# Designing a nanobody against an archaeal thioredoxin

The target is a thioredoxin from Archaea, a member of a family of small proteins known for thiol-disulfide exchange.

Target sequence: MIKLTKRNFEQVVENSQKPVVVIFAGEWCPDCNAIYPYFQHLEETYGEEITFARAHVTKEKEFWPRKFDFQYIPTFIFFKDGTIWKKFRDEGDIERIEEVIKQVIDRE

The binder is a nanobody, with both chains numbered sequentially rather than by an antibody scheme.

Starting design: EVKLVESGGGLVQPGGSLRLSCAASGSLSGIPDVGWYRQTPGKQRDLVADIYINGKTDYGDSVKGRFTISRDNTKNTVYLQMNSLKPEDTAVYYCYGMNYNLNLYWGQGTQVTVSS

Backbone model:
């Protein structure tokens, strides 16, 4: 899974030929830690069709929450052609994440 | 909402030690991410150390093994023990915190000067 930073954002997200899903997380976040193994499993399944990345809000303080206007972690953002396609917070439903993955790769 | 006040800065010789303190006006239990940044004139603030509510820590590469961060939630205070100080450690040291709504709080800064 790609570690997204300010330095590689353009290459990973804006220049990507595939949709990109990013989990915005933090070291102290129990919900982030609980969902991470499932997110890795989704990468094993869909990784050829969608790029998976993670960003740490605790490493690049306020930057990501201000840039993408969120106040909760974990937050998931799907990018298509360098722009936000869908943004939502996880409320304990990993199957919703997979459904959104299927939608973004179907491109209808 | 939360105020952070640093203390313990000063002048110290190379190889010396200092202990910085950061007192919070409110409860640290509502601030899962606390730590220290430092800044030299004309440069951006650099991470020195983080300590999280779950006890995990993170350090800047240049201070690993020399600096130790701790937090005392009962005293609402964060500490930075700085050992083996070098001239390159000269900076203004800022305490900071990030709450569960991802809001940042910064202290006023305390000067640390390492010089002969």
């Amino acid at each position: 899974m790609i570690k997204l930073t300010k330095r590689n954002f353009e290459q990973v997200v804006e220049n990507s030929q595939k949709p990109v899903v990013v989990i915005f997380a933090g070291e102290w976040c129990p919900d982030c830690n609980a969902i991470y193994p499932y997110f890795q499993h989704l990468e094993e399944t869909y990784g050829e069709e969608i790029t998976f990345a993670r960003a740490h809000v605790t490493k690049e303080k306020e930057f990501w929450p201000r840039k993408f206007d969120f106040q909760y972690i974990p937050t998931f953002i799907f990018f298509k052609d360098g722009t936000i396609w869908k943004k939502f917070r996880d409320e304990g439903d990993i199957e919703r994440i997979e459904e959104v993955i299927k939608q973004v790769i179907d491109r209808e | 909402e939360v105020k952070l006040v640093e203390s313990g800065g000063g002048l110290v010789q190379p190889g010396g030690s200092l202990r910085l303190s950061c007192a919070a006006s409110g409860s640290l239990s509502g601030i899962p991410d606390v730590g220290w940044y430092r800044q030299t004139p004309g440069k951006q603030r650099d991470l020195v150390a983080d300590i999280y509510i779950n006890g995990k820590t993170d350090y800047g590469d240049s201070v690993k093994g020399r600096f130790t961060i701790s937090r005392d939630n009962t005293k609402n205070t964060v500490y930075l023990q700085m050992n083996s100080l070098k001239p390159e450690d000269t900076a203004v040291y800022y305490c900071y915190g990030m709450n569960y709504n991802l809001n940042l709080y910064w202290g006023q800064g305390t000067q640390v000067t390492v010089s002969s």

The site on the target is mostly loop. It includes E27 and W28, a stretch with V57, K59, E60 and F63, and the run of F70, Q71, Y72 and I73, along with P65 in a helix. All structures and binding effects here are model predictions, and experiments might show something different.

The starting design has no reliably modelled position on the target. Each candidate is made from the best design so far and compared with it.

## The binder's CDR loops

What does Y96W, in the binder's CDR3, do to binding? Predicted binding is weaker. Tryptophan keeps the position aromatic but adds bulk and drops the hydroxyl. Neither version docks in a dependable way, so no contact accounts for the difference.

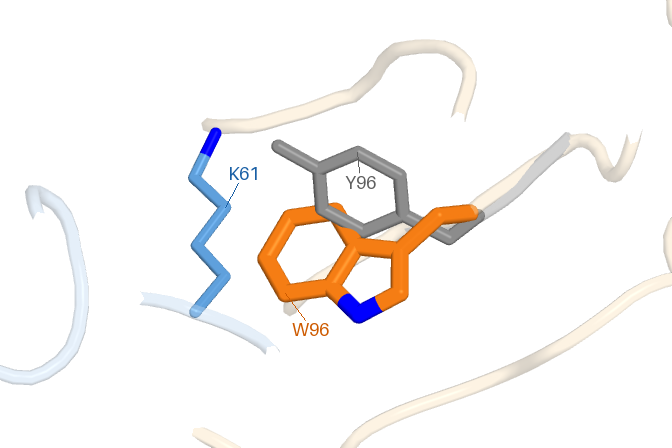
Y96W near the target's K61, with the old binder laid onto the new pose; in close-ups the old side chain is gray, the new one orange and the target's residues blue. Each close-up shows one of several predicted models, with close polar atoms joined by dashes; some don't hold up in repeat predictions, and the text doesn't count them.

How does Y52G, in CDR2, fare? This candidate is a poorer predicted binder. Glycine removes the whole side chain and makes the backbone more flexible. Either change could matter, but the binder's placement is uncertain before and after.

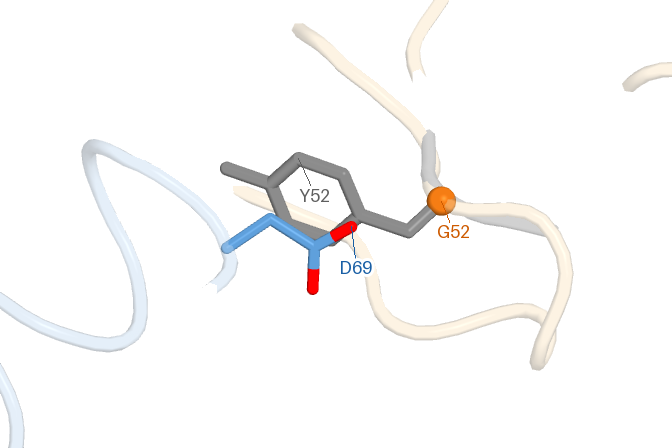
Y52G and the target's D69, with the old binder laid onto the new pose.

What about Y52A at the same position? It is predicted to impair binding. Alanine removes the ring without adding glycine's flexibility, so the two results together suggest that the tyrosine side chain itself is useful. There is no trustworthy complex to show how.

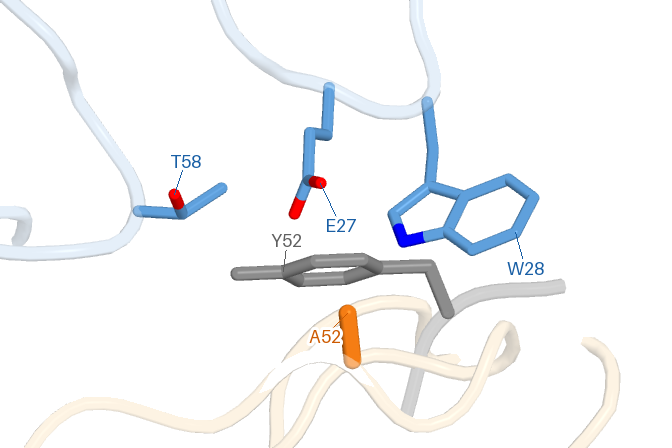
Y52A with the target's E27, W28 and T58.

What follows from D33M, in CDR1? The substitution is expected to reduce affinity. A short, negatively charged side chain becomes a longer, nonpolar one. With the docking unresolved in both designs, the loss cannot be tied to a partner on the target.

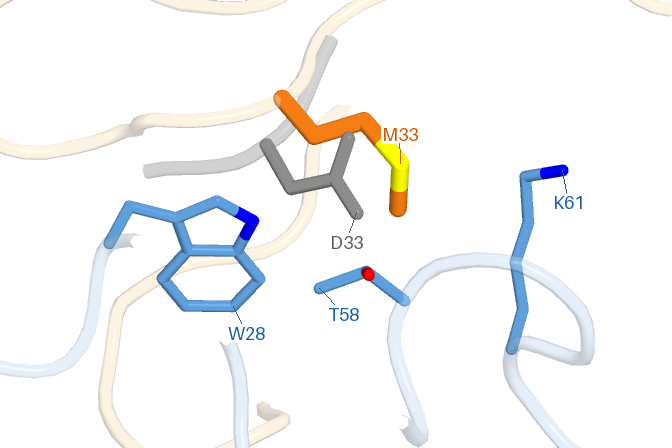
D33M with the target's W28, T58 and K61.

And if the substitution there is D33R? Predicted binding is weaker, and the binder still finds no clear position. Since a neutral and a positive replacement both fall short, this position may favor a negative charge, or simply a short side chain.

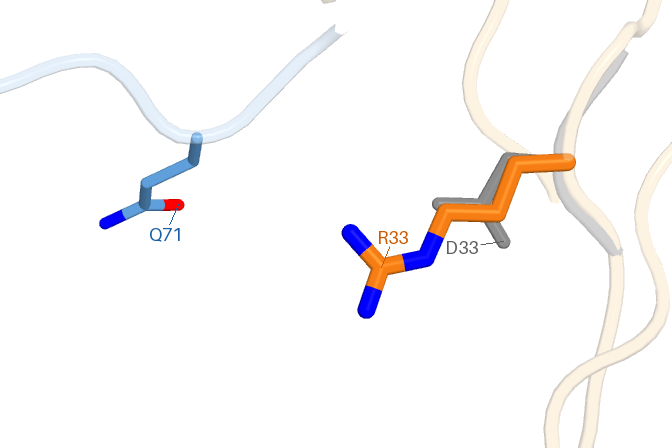
D33R and the target's Q71, with the old binder laid onto the new pose.

How do P32L in CDR1 and I53V in CDR2 work together? The pair is predicted to impair binding. Leucine lifts proline's restraint on the backbone, while valine trims a carbon from isoleucine. No reliable contacts emerge, and neither substitution can be singled out.

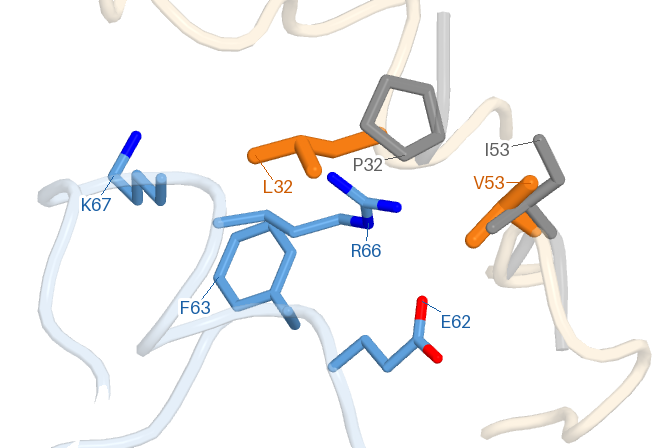
P32L and I53V with the target's E62, F63, R66 and K67, the old binder laid onto the new pose.

What is the effect of N54Y with K56Q, both in CDR2? The result is a poorer predicted binder. A small amide becomes a large ring, and a positive charge becomes a neutral amide. The complex remains too uncertain to say which change matters.

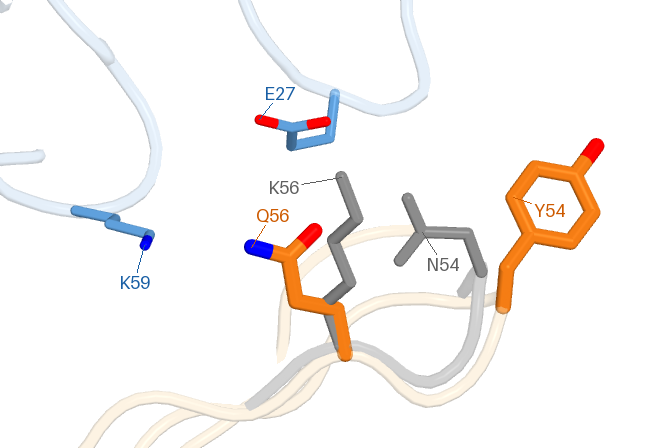
N54Y and K56Q with the target's E27 and K59, the old binder laid onto the new pose.

## The middle of CDR3

What happens with L102V? Affinity is expected to fall. Valine is hydrophobic like leucine, but it is shorter and branches closer to the backbone. Reach or shape may therefore count here, although neither design gives contacts firm enough to check.

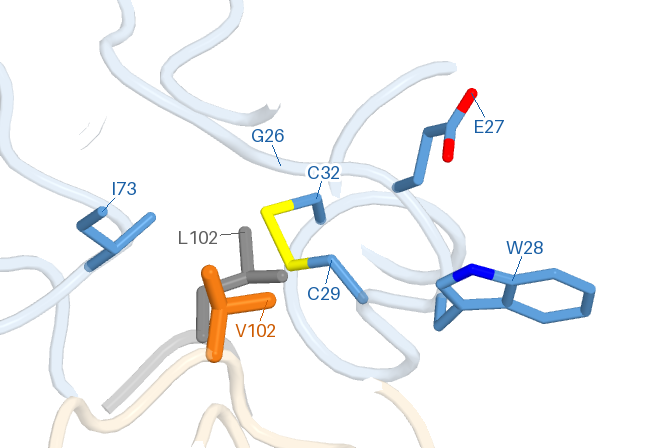
L102V with the target's G26, E27, W28, C29, C32 and I73, the old binder laid onto the new pose.

How does L102P compare with the best design so far? Predicted binding is weaker, again without a settled complex. Proline constrains the loop and, like valine, lacks leucine's reach. The starting design remains the best design so far.

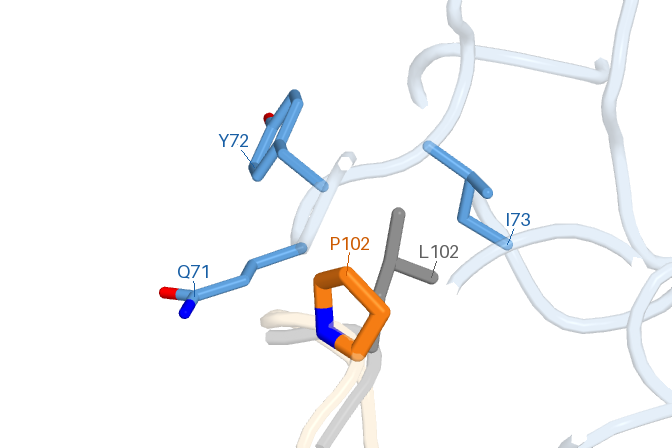
L102P with the target's Q71, Y72 and I73, the old binder laid onto the new pose.

What does N101T, one position along, bring? It is predicted to improve binding. The asparagine version has no dependable placement, whereas the threonine version docks with T101 resting against the target's Y72. Threonine's methyl group suits an aromatic neighbor, and its branched shape may also steady CDR3. N101T is carried forward.

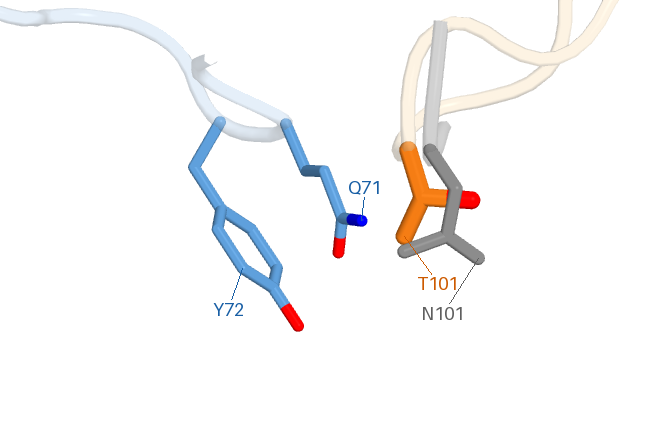
N101T with the target's Q71 and Y72.

## Charged and hydrophobic contacts

With T101 in place, what does D58K in CDR2 do? Predicted binding is much weaker. The binder's D58 forms a salt bridge with the target's K59, and after the substitution the binder has no clear position. In this arrangement, replacing an attractive charge pair with two positive charges is a plausible cause.

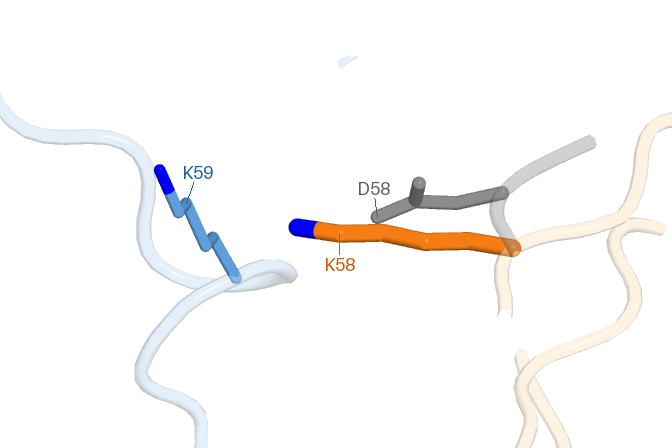
D58K and the target's K59.

What comes of combining D33W in CDR1 with T101Y in CDR3? This candidate is a far poorer predicted binder. Beforehand, the binder's D33 makes a salt bridge with the target's K61, and T101 lies against the target's Y72. With large rings at both positions, the docking becomes unreliable. Lost charge pairing, crowding or both could be responsible, and the two substitutions cannot be separated.

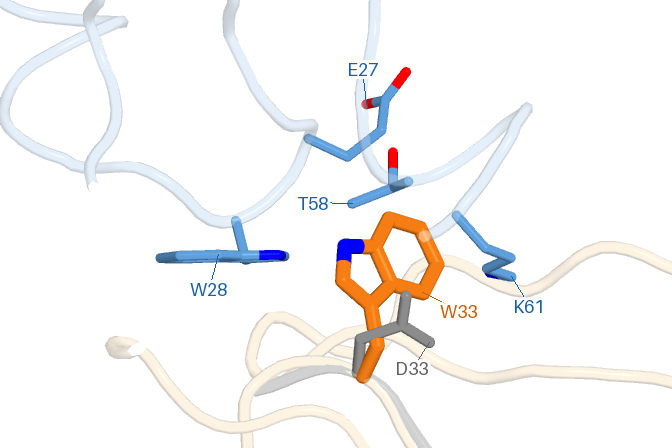
D33W with the target's E27, W28, T58 and K61, the variant laid onto the earlier design's pose.

How does I53M, in CDR2, turn out? It is expected to reduce affinity. The binder's I53 only grazes the target's W28, yet the methionine version has no well-defined complex. So light a contact explains little. Perhaps isoleucine helps hold the shape of CDR2 in a way that flexible methionine does not.

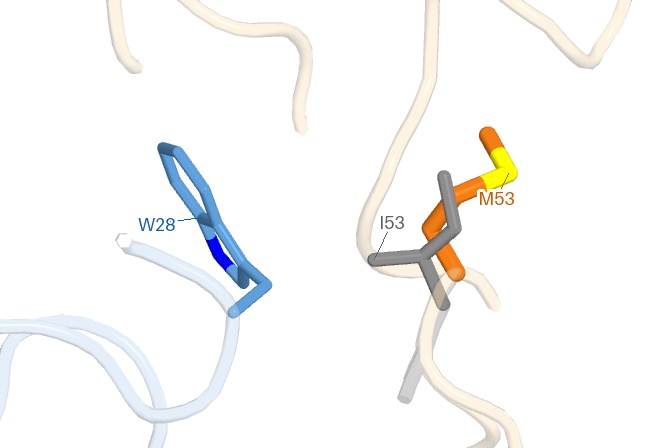
I53M and the target's W28.

What is the result of L102K, in CDR3? It is predicted to impair binding greatly. The binder's L102 nestles against the target's P65, F70 and Q71, and the lysine version has no dependable placement. Burying a charge beside proline and phenylalanine is probably costly. Taken with the valine and proline results, this suggests that the patch needs both nonpolar character and leucine's reach.

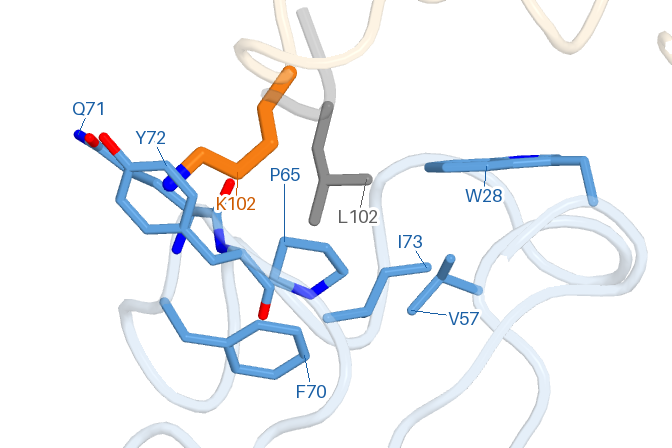
L102K with the target's W28, V57, P65, F70, Q71, Y72 and I73, the variant laid onto the earlier design's pose.

## Around the target's K59 and K61

What happens when S29L in CDR1 is paired with Y96V in CDR3? Predicted binding is stronger. The binder's position 29 makes no lasting contact with the target as either serine or leucine. Its Y96 hydrogen-bonds to the target's K61 and lies against it, while V96 only brushes that lysine.

The contacts alone do not explain the gain, since a hydrogen bond is lost. A smaller residue at 96 may leave useful room, which would fit the earlier result with tryptophan, but S29L could instead be acting through the shape of CDR1. Neither can take the credit alone, and both are carried forward.

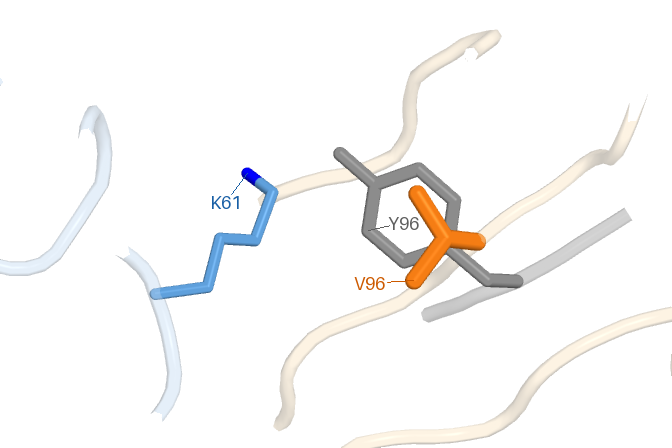
Y96V and the target's K61.

On this background, what does D58G in CDR2 do? Affinity is expected to drop sharply. The binder's D58 now has mixed surroundings, forming a salt bridge with the target's K59 while sitting near the like charge of its E27. Glycine removes both interactions, and the binder no longer docks convincingly. Any relief from repulsion seems to be outweighed by the lost bridge or a looser backbone.

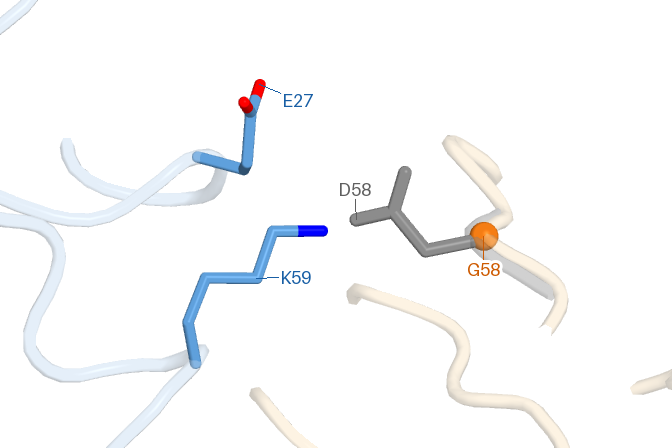
D58G with the target's E27 and K59, the variant laid onto the earlier design's pose.

And what does D58K do in the design carrying L29, V96 and T101? This candidate is a better predicted binder. The aspartate's bridge to the target's K59 and its closeness to E27 both disappear, and K58 makes no stable target contact of its own. Instead, the binder shifts. Its D33 trades a salt bridge with the target's K61 for a bridge and close contact with K59. Framework residue Y37 likewise moves from K61 to K59, and the binder's D50 loses its bridge to K61.

The gain probably comes from this rearrangement. Escaping E27 is unlikely to be the whole reason, because glycine also removes that repulsion. The same substitution is strongly unfavorable in the predictions before S29L and Y96V are present, so its effect depends on the background. One possibility is that giving up Y96's hold on K61 makes the shift easier. D58K is kept.

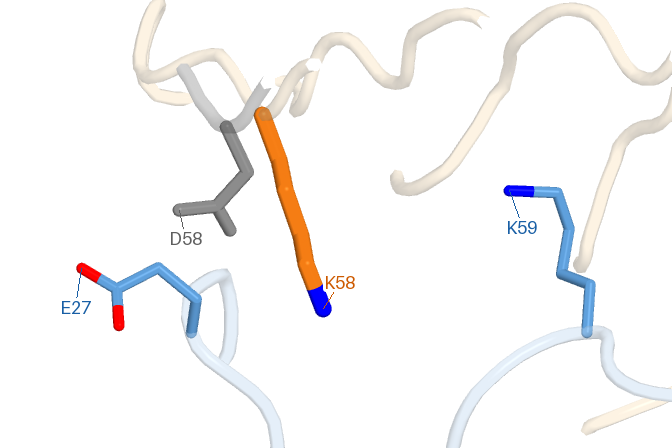
D58K with the target's E27 and K59.

## The whole interface

The best design overall carries S29L, D58K, Y96V and N101T. It is a far better predicted binder than the starting design, though its modelled interface is only moderately certain.

Final design: EVKLVESGGGLVQPGGSLRLSCAASGSLLGIPDVGWYRQTPGKQRDLVADIYINGKTKYGDSVKGRFTISRDNTKNTVYLQMNSLKPEDTAVYYCVGMNYTLNLYWGQGTQVTVSS

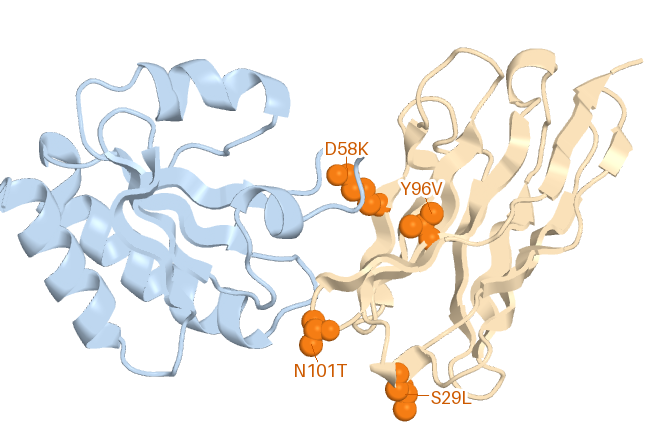
The final complex, with the target pale blue, the binder pale orange and the side chains that differ from the start as orange spheres.

## What this target wants from a binder

The predictions favor surrounding the target's K59 with acidic partners for its charged tip and aromatic or nonpolar ones for its carbon chain. The binder's D33 and D50 supply the salt bridges, while Y37, V96, M98 and L104 lie against the lysine. M98 also meets the target's V57 and F63, and L104 meets F63.

They also favor leucine at binder position 102, where it fits among the target's W28, P65, F70, Q71, Y72 and I73. The target's W28 is further covered by rings from the binder's P32, Y52 and Y100. At the target's E27, the binder's K56 provides an opposite charge, N54 hydrogen-bonds to the backbone, and Y52 rests alongside. Several of these roles rest on the modelled structure rather than on an isolated substitution.

Threonine is favored over asparagine at binder position 101, and valine at 96 is supported only together with L29. The predictions argue against replacing D33, stripping the ring from Y52, shortening or charging L102, and placing tryptophan at 96, methionine at 53 or glycine at 58. They favor lysine at 58 only with L29 and V96 present, where the binder can shift and gather its other side chains around the target's K59.